Biochemist: Which surface of the iron-sulfur cluster regulator IscR, from Gammaproteobacteria, does this 94-residue minibinder cover?

The target is: MKLSSRSDYATKAMLELSTTPDKPVNLAYLAQVEDISISYLEQIFSLLRKHNLVKSVRGPGGGYILSKPMSEITISDIVKAIDMDRKSKKIAQSEQHSDPSHQPASQQMWEQLSCMVYDYLSTISLEDIHNARNLQLEHEQASSGTQAA

The starting binder is: MEEKLTEKELKEIEQIIKDLEEFYDFLFGKVKYGVISPSNALSFAKKAIELILEAFPHLSTSYFEKELEKKLEEFEKELEEYEKEKEKKEKKNQ

Here is the predicted structure of the unmutated complex.
Amino acid sequence: MKLSSRSDYATKAMLELSTTPDKPVNLAYLAQVEDISISYLEQIFSLLRKHNLVKSVRGPGGGYILSKPMSEITISDIVKAIDMDRKSKKIAQSEQHSDPSHQPASQQMWEQLSCMVYDYLSTISLEDIHNARNLQLEHEQASSGTQAA
Amino acid sequence: MEEKLTEKELKEIEQIIKDLEEFYDFLFGKVKYGVISPSNALSFAKKAIELILEAFPHLSTSYFEKELEKKLEEFEKELEEYEKEKEKKEKKNQ
Repeated sequence: MKLSSRSDYATKAMLELSTTPDKPVNLAYLAQVEDISISYLEQIFSLLRKHNLVKSVRGPGGGYILSKPMSEITISDIVKAIDMDRKSKKIAQSEQHSDPSHQPASQQMWEQLSCMVYDYLSTISLEDIHNARNLQLEHEQASSGTQAA
Repeated sequence: MEEKLTEKELKEIEQIIKDLEEFYDFLFGKVKYGVISPSNALSFAKKAIELILEAFPHLSTSYFEKELEKKLEEFEKELEEYEKEKEKKEKKNQ
């Protein structure tokens, strides 16, 4: 199973939104931060909106905000919205017709690995990552001598 | 020369290495954007090698295993270098 760079940009964008959950974030700003075209980012946000992960806010100072609390959005929700939606077209043609004689071990291995990663990501919310990053930074600074090993 | 691989097996190994590199790029992206920790990324990177060796026992040679370990070591060093450069940039921007 092939994981896309599009899910990386979507994940980054969602983390940016989670730092200011009540304030809309401009796509031009995000496109600059992620060094991608606004057109490409608009495609990503179309998928995120389709899966109810973000809402658009119109008008001056508009952009996107999270559609629900960051504690209710898992990293798996984000990656699936990007990978599964595009991949469902691909999967309908290639994956469901996988021939056991054609290289089933290779496909099965990558699917198993992808499932393991998705299972892990399904246990992690945007809030968990936000809190873990802040806790890790505070812990490393407070106990830098003990964590250096 | 002691472990002779056919051209077919060498091409299969090359494809597996390319797929592993793509998976490592995925993991690095998740670390880069703060989604997973470097230690969790490394755990998945090691697990990928375990699964590859289980899925392709017919390719189990010292060459294949060395290539896999080389990729893991390169990935680990990239994670360490990224963490150092990230801390430098954040301090300069403050």

Structural biologist: It covers the target's N-terminal region, from K2 to K12, and a largely hydrophobic helical face running through M109, W110, L113, M116, V117 and Y120. The binder uses mainly its first two helices and the loop between them. All structures and effects here come from computation, with none measured by experiment.

Biochemist: What does the first round's F23W do in the binder's first helix?

Structural biologist: Predicted binding is weaker, so F23 stays. Phenylalanine lies against the target's L3, W110, L113 and V117. Tryptophan loses L3, which suggests that the larger ring fits this site less well.

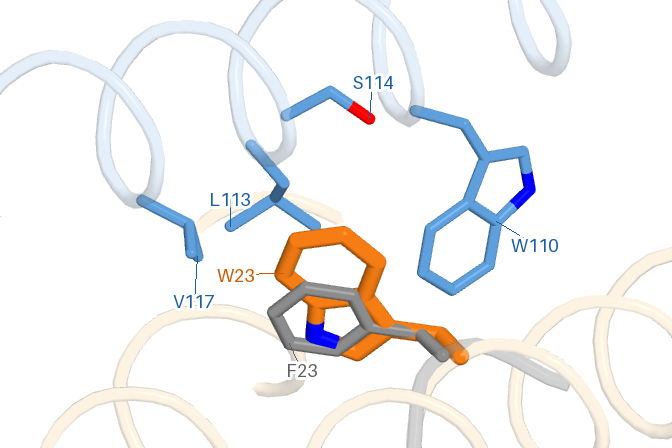
F23W near W110, L113, S114 and V117, with the old binder overlaid on the new pose, the old side chain gray, the new orange and target residues blue. Here and below, any dashes link polar atoms that lie close in one sampled model; some don't hold up in repeat predictions, and the text doesn't count them.

Biochemist: And F26R, a turn further along?

Structural biologist: Computed binding hardly moves, and F26 remains. Arginine gives up the target's V117 but keeps L3, hydrogen-bonds to its backbone and reaches S4 and S5. Those gains may offset the lost hydrophobic contact.

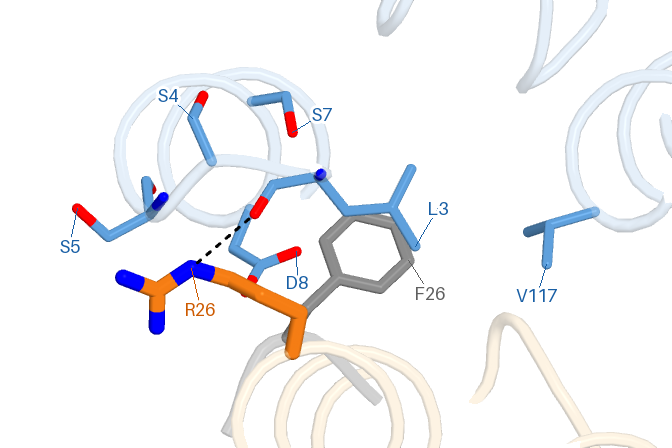
F26R beside the target's L3, S4, S5, S7, D8 and V117.

Biochemist: How does L20H fare?

Structural biologist: It is predicted to be harmless, but isn't adopted. Leucine rests on the target's W110, whereas histidine only grazes it, and the binder's A48 loses the target's L113. Neither contact seems decisive.

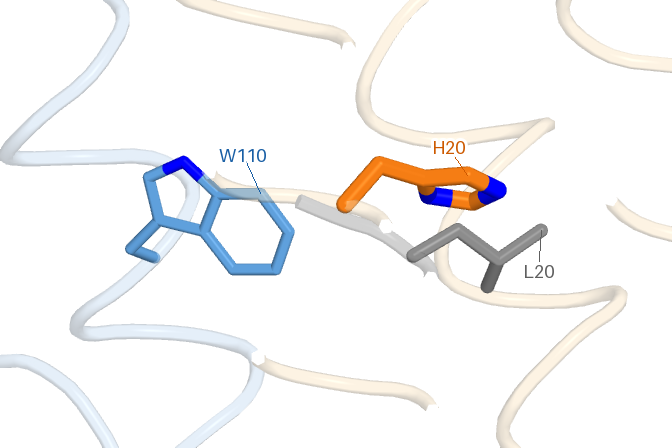
L20H beside the target's W110.

Biochemist: What about K30A?

Structural biologist: That is expected to hurt, and it is dropped. Lysine hydrogen-bonds to the target's S7 and forms a salt bridge with D8. Alanine makes no lasting contact, probably because it is too short to reach.

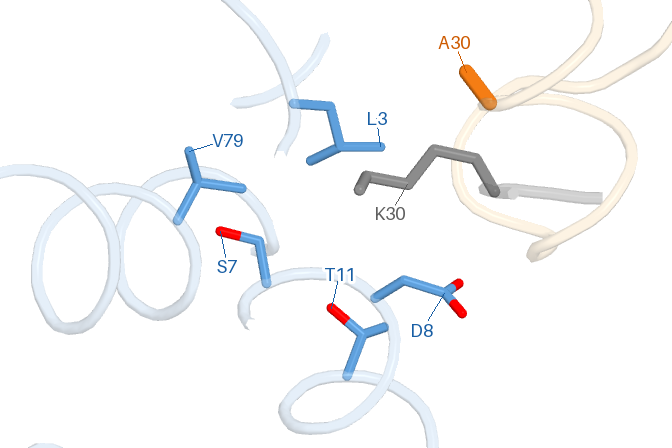
K30A with the target's L3, S7, D8, T11 and V79.

Biochemist: What happens with N40V in the second helix, plus F56D in the following loop?

Structural biologist: The pair comes out ahead in the prediction and becomes the current lead. Valine loses asparagine's hydrogen bond to the target's Y120 but still sits against that residue. Aspartate gives up phenylalanine's contact with the target's S106, and the binder's A48 leaves L113. A nonpolar neighbour may suit the Y120 ring, but the contacts don't explain the gain, and neither mutation can be credited alone.

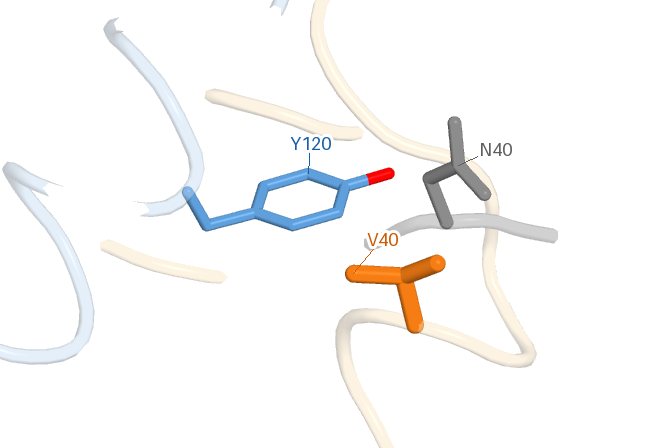
N40V beside the target's Y120.

Biochemist: On that background, what does F26Y do?

Structural biologist: Computed binding goes down, so phenylalanine stays. Both rings touch the target's L3 and S4, but tyrosine loses V117. Its hydroxyl may be awkward near that nonpolar patch, and unlike arginine it gains no compensating hydrogen bond.

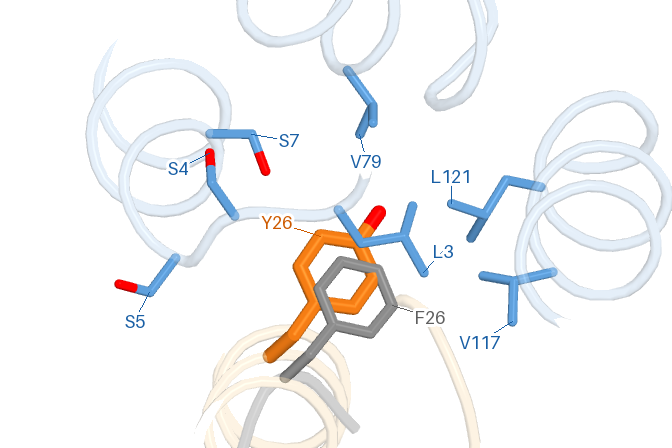
F26Y among the target's L3, S4, S5, S7, V79, V117 and L121.

Biochemist: And Y33L, at the end of the first helix?

Structural biologist: Predicted binding is stronger, and L33 joins the current lead. Leucine keeps tyrosine's contacts with the target's D8 and K12 and adds T11, while the binder's F26 gains the target's V79. The branched aliphatic side chain seems to nestle against this helix better than a flat ring.

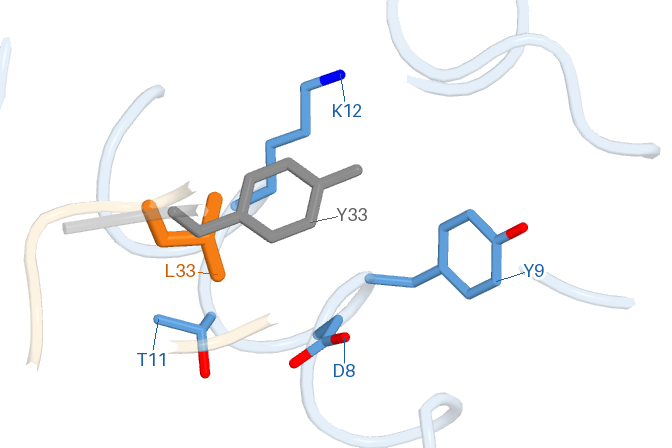
Y33L with the target's D8, Y9, T11 and K12.

Biochemist: Does S43G change anything in the second helix?

Structural biologist: The prediction is about level, and serine stays. Neither residue makes sustained contact with the target.

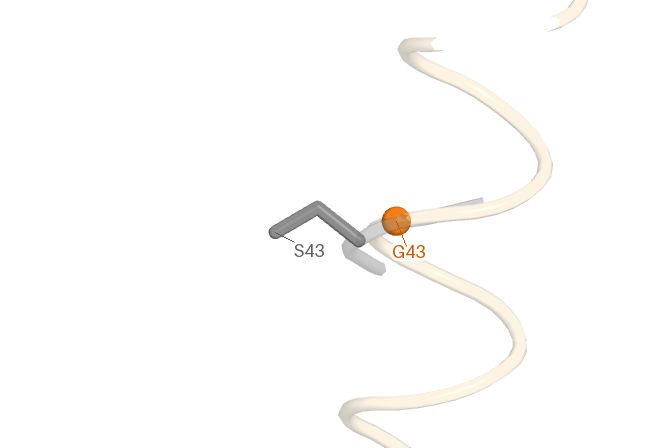
S43G, with no target residue near enough to draw.

Biochemist: How about V40L with K47M?

Structural biologist: Together they come out behind in the prediction and are discarded. Position 40 still meets the target's Y120, and position 47 still meets M116. Elsewhere, the binder's I36 gains the target's L121, but its F44 loses M116 and its A55 loses M109. The second helix may sit less snugly, though either mutation could be responsible.

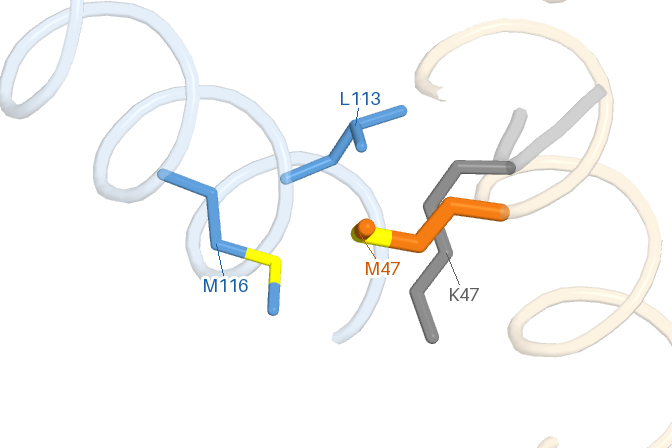
K47M beside the target's L113 and M116.

Biochemist: What comes of the round pairing D25V with L51F?

Structural biologist: Computed binding is much the same, so neither is kept. Valine just brushes the target's S5, where aspartate has no stable contact. Phenylalanine retains leucine's contacts with the target's M109, Q112 and L113 and adds M116, so touching more residues need not improve a design.

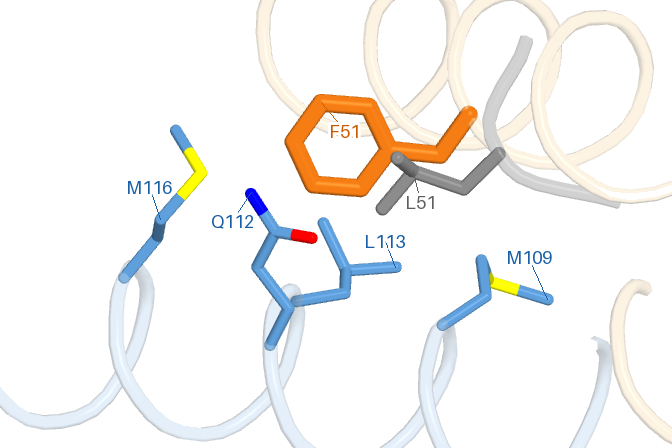
L51F with the target's M109, Q112, L113 and M116.

Biochemist: And L20N with E22L, both in the first helix?

Structural biologist: They are predicted to be harmless, and the current lead stands. Asparagine lies against the target's W110 as leucine does. The binder's E22, salt-bridged to the target's K2 in the starting design, only skims K2 and L3 by now, so leucine probably forfeits little by losing touch.

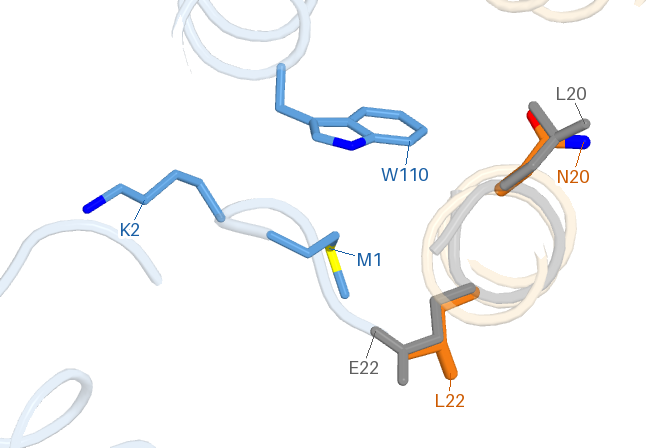
L20N and E22L near the target's M1, K2 and W110.

Biochemist: What do the loop mutations G34S and D56Q do?

Structural biologist: They leave predicted binding about where it is, and neither carries forward. Position 34 stays at the fringe of the target's I129. Aspartate at 56 grazes the target's S106, and glutamine adds only a faint touch on A105.

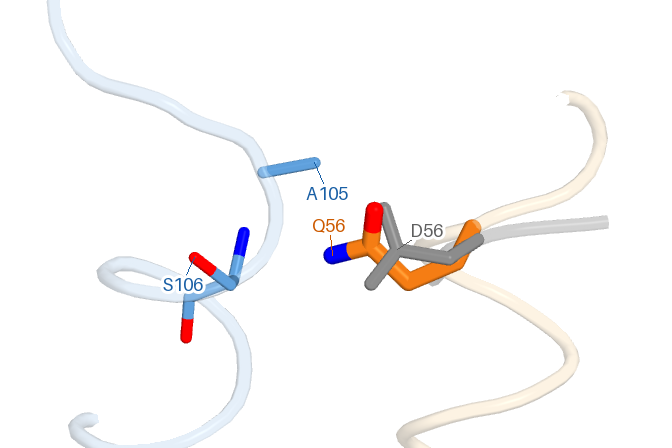
D56Q beside the target's A105 and S106.

Biochemist: What about V35I in the first loop, with A55I in the second helix?

Structural biologist: The prediction is roughly a tie, so both are left behind. Isoleucine at 35 meets the target's I75 and I129, as valine does. At 55 it adds the target's S106 to alanine's A105 and M109, and the binder's N93 gains a backbone hydrogen bond to the target's S143. The extra bulk appears tolerated but unrewarded.

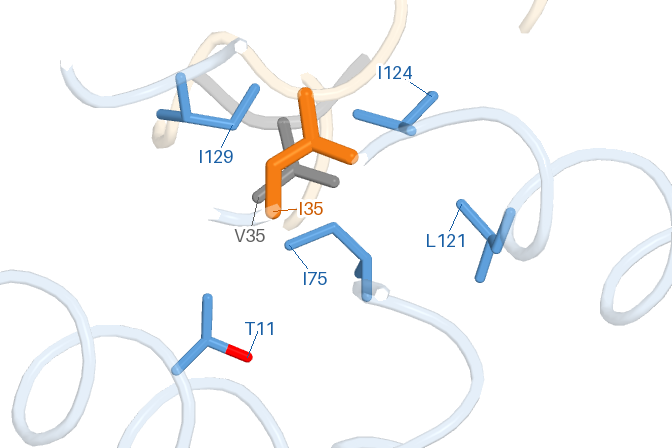
V35I among the target's T11, I75, L121, I124 and I129.

Biochemist: How does L33A compare with the current lead?

Structural biologist: Predicted binding is far weaker, so leucine stays. Its close contacts with the target's D8, T11 and K12 give way to glancing ones with T11, K12 and L15. A methyl group presumably leaves empty much of the space that leucine fills.

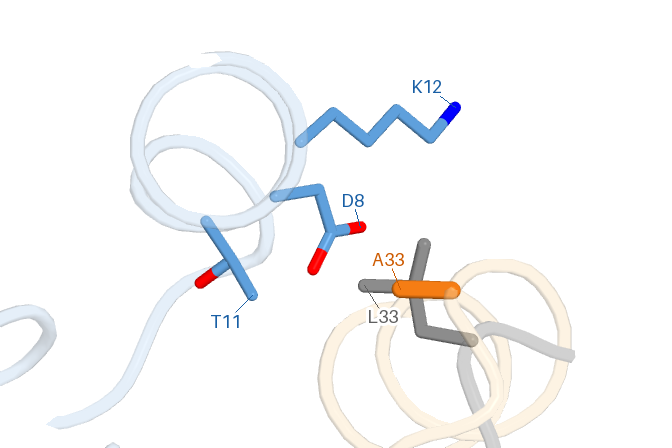
L33A with the target's D8, T11 and K12.

Biochemist: And K30M?

Structural biologist: Computed binding goes up, and M30 enters the current lead. Methionine trades lysine's hydrogen bond and salt bridge for packing against the target's D8, T11 and I75. The binder's F26 also gains the target's S7, and its L33 gains L15. Taken with K30A, this suggests that the site needs a side chain long enough to reach it, and that nonpolar packing can outweigh the charge pair.

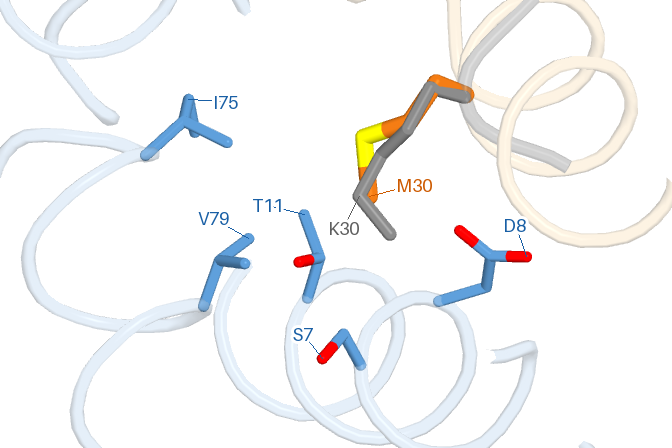
K30M among the target's S7, D8, T11, I75 and V79.

Biochemist: What happens with D19E in the first helix and E90N in the third?

Structural biologist: No real change is predicted, and neither is kept. Aspartate touches the target's K2 and W110, forming a salt bridge with K2. Glutamate loses K2 but stays on W110 and hydrogen-bonds to it. Asparagine at 90 removes a negative charge near the target's E140, which might ease repulsion, yet the pair brings no net gain.

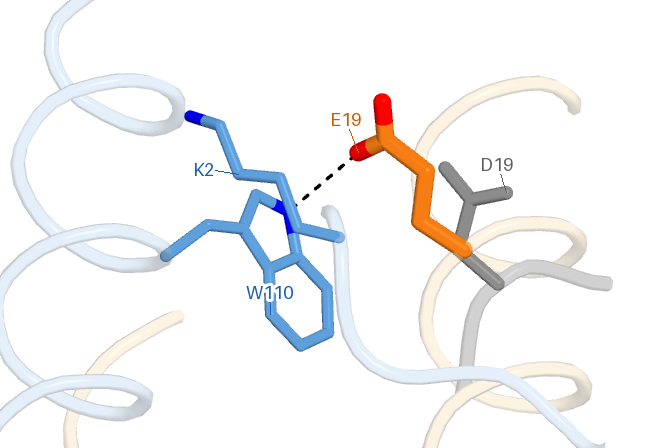
D19E beside the target's K2 and W110.

Biochemist: And if D19E comes with K66R, in the third helix?

Structural biologist: Computed binding again holds about steady, so the current lead is unchanged. Here glutamate lies against the target's M1 instead of K2 and W110, while neither residue at 66 engages the target. The K2 salt bridge therefore looks dispensable.

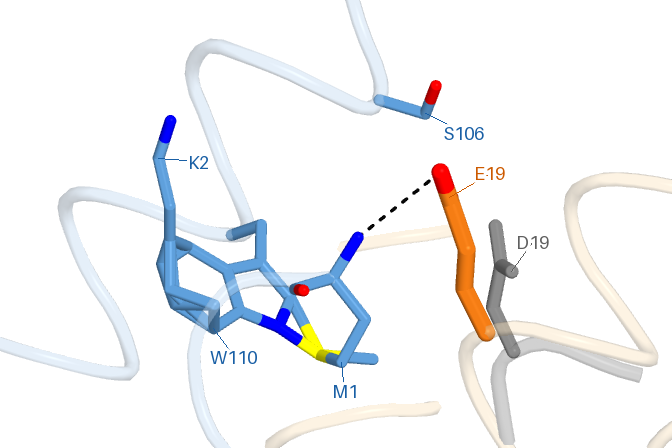
D19E with the target's M1, K2, S106 and W110.

Biochemist: Which design is best overall?

Structural biologist: The one carrying K30M, Y33L, N40V and F56D. Its predicted binding is far stronger than the starting binder's, and its interface is modelled with confidence.

Its sequence is: MEEKLTEKELKEIEQIIKDLEEFYDFLFGMVKLGVISPSVALSFAKKAIELILEADPHLSTSYFEKELEKKLEEFEKELEEYEKEKEKKEKKNQ

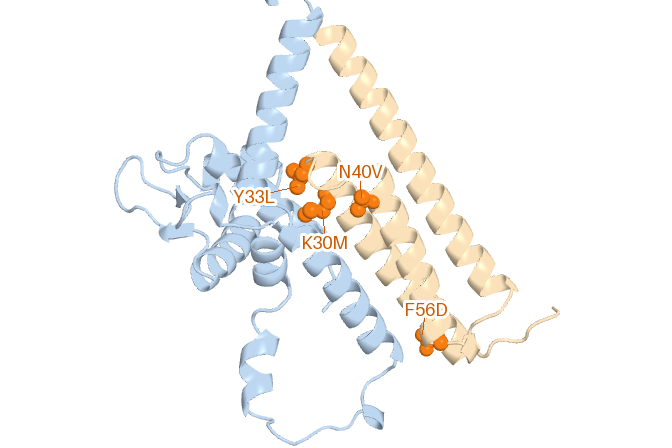
The whole final complex, with the target pale blue, the binder pale orange and side chains that differ from the start as orange spheres.

Biochemist: So what does this target want from a binder?

Structural biologist: The predictions favor hydrophobic side chains sized to their sites. On the binder's first helix, that means methionine at 30 and leucine at 33 against the target's helix around D8 and T11, with phenylalanines at 23 and 26 spanning the target's L3 and V117. The binder's V35 covers the target's I75 and I129, while its I36, V40, F44, L51, I52 and A55 line the target's helix from A105 to Y120, although their individual contributions aren't isolated.

The predictions disfavor alanine at binder position 30 and especially at 33, tryptophan at 23, tyrosine at 26, and V40L combined with K47M. They are largely indifferent to the changes tried at 19, 20, 22 and 43, and they show no reward for the pairs that add bulk at 35, 51 or 55.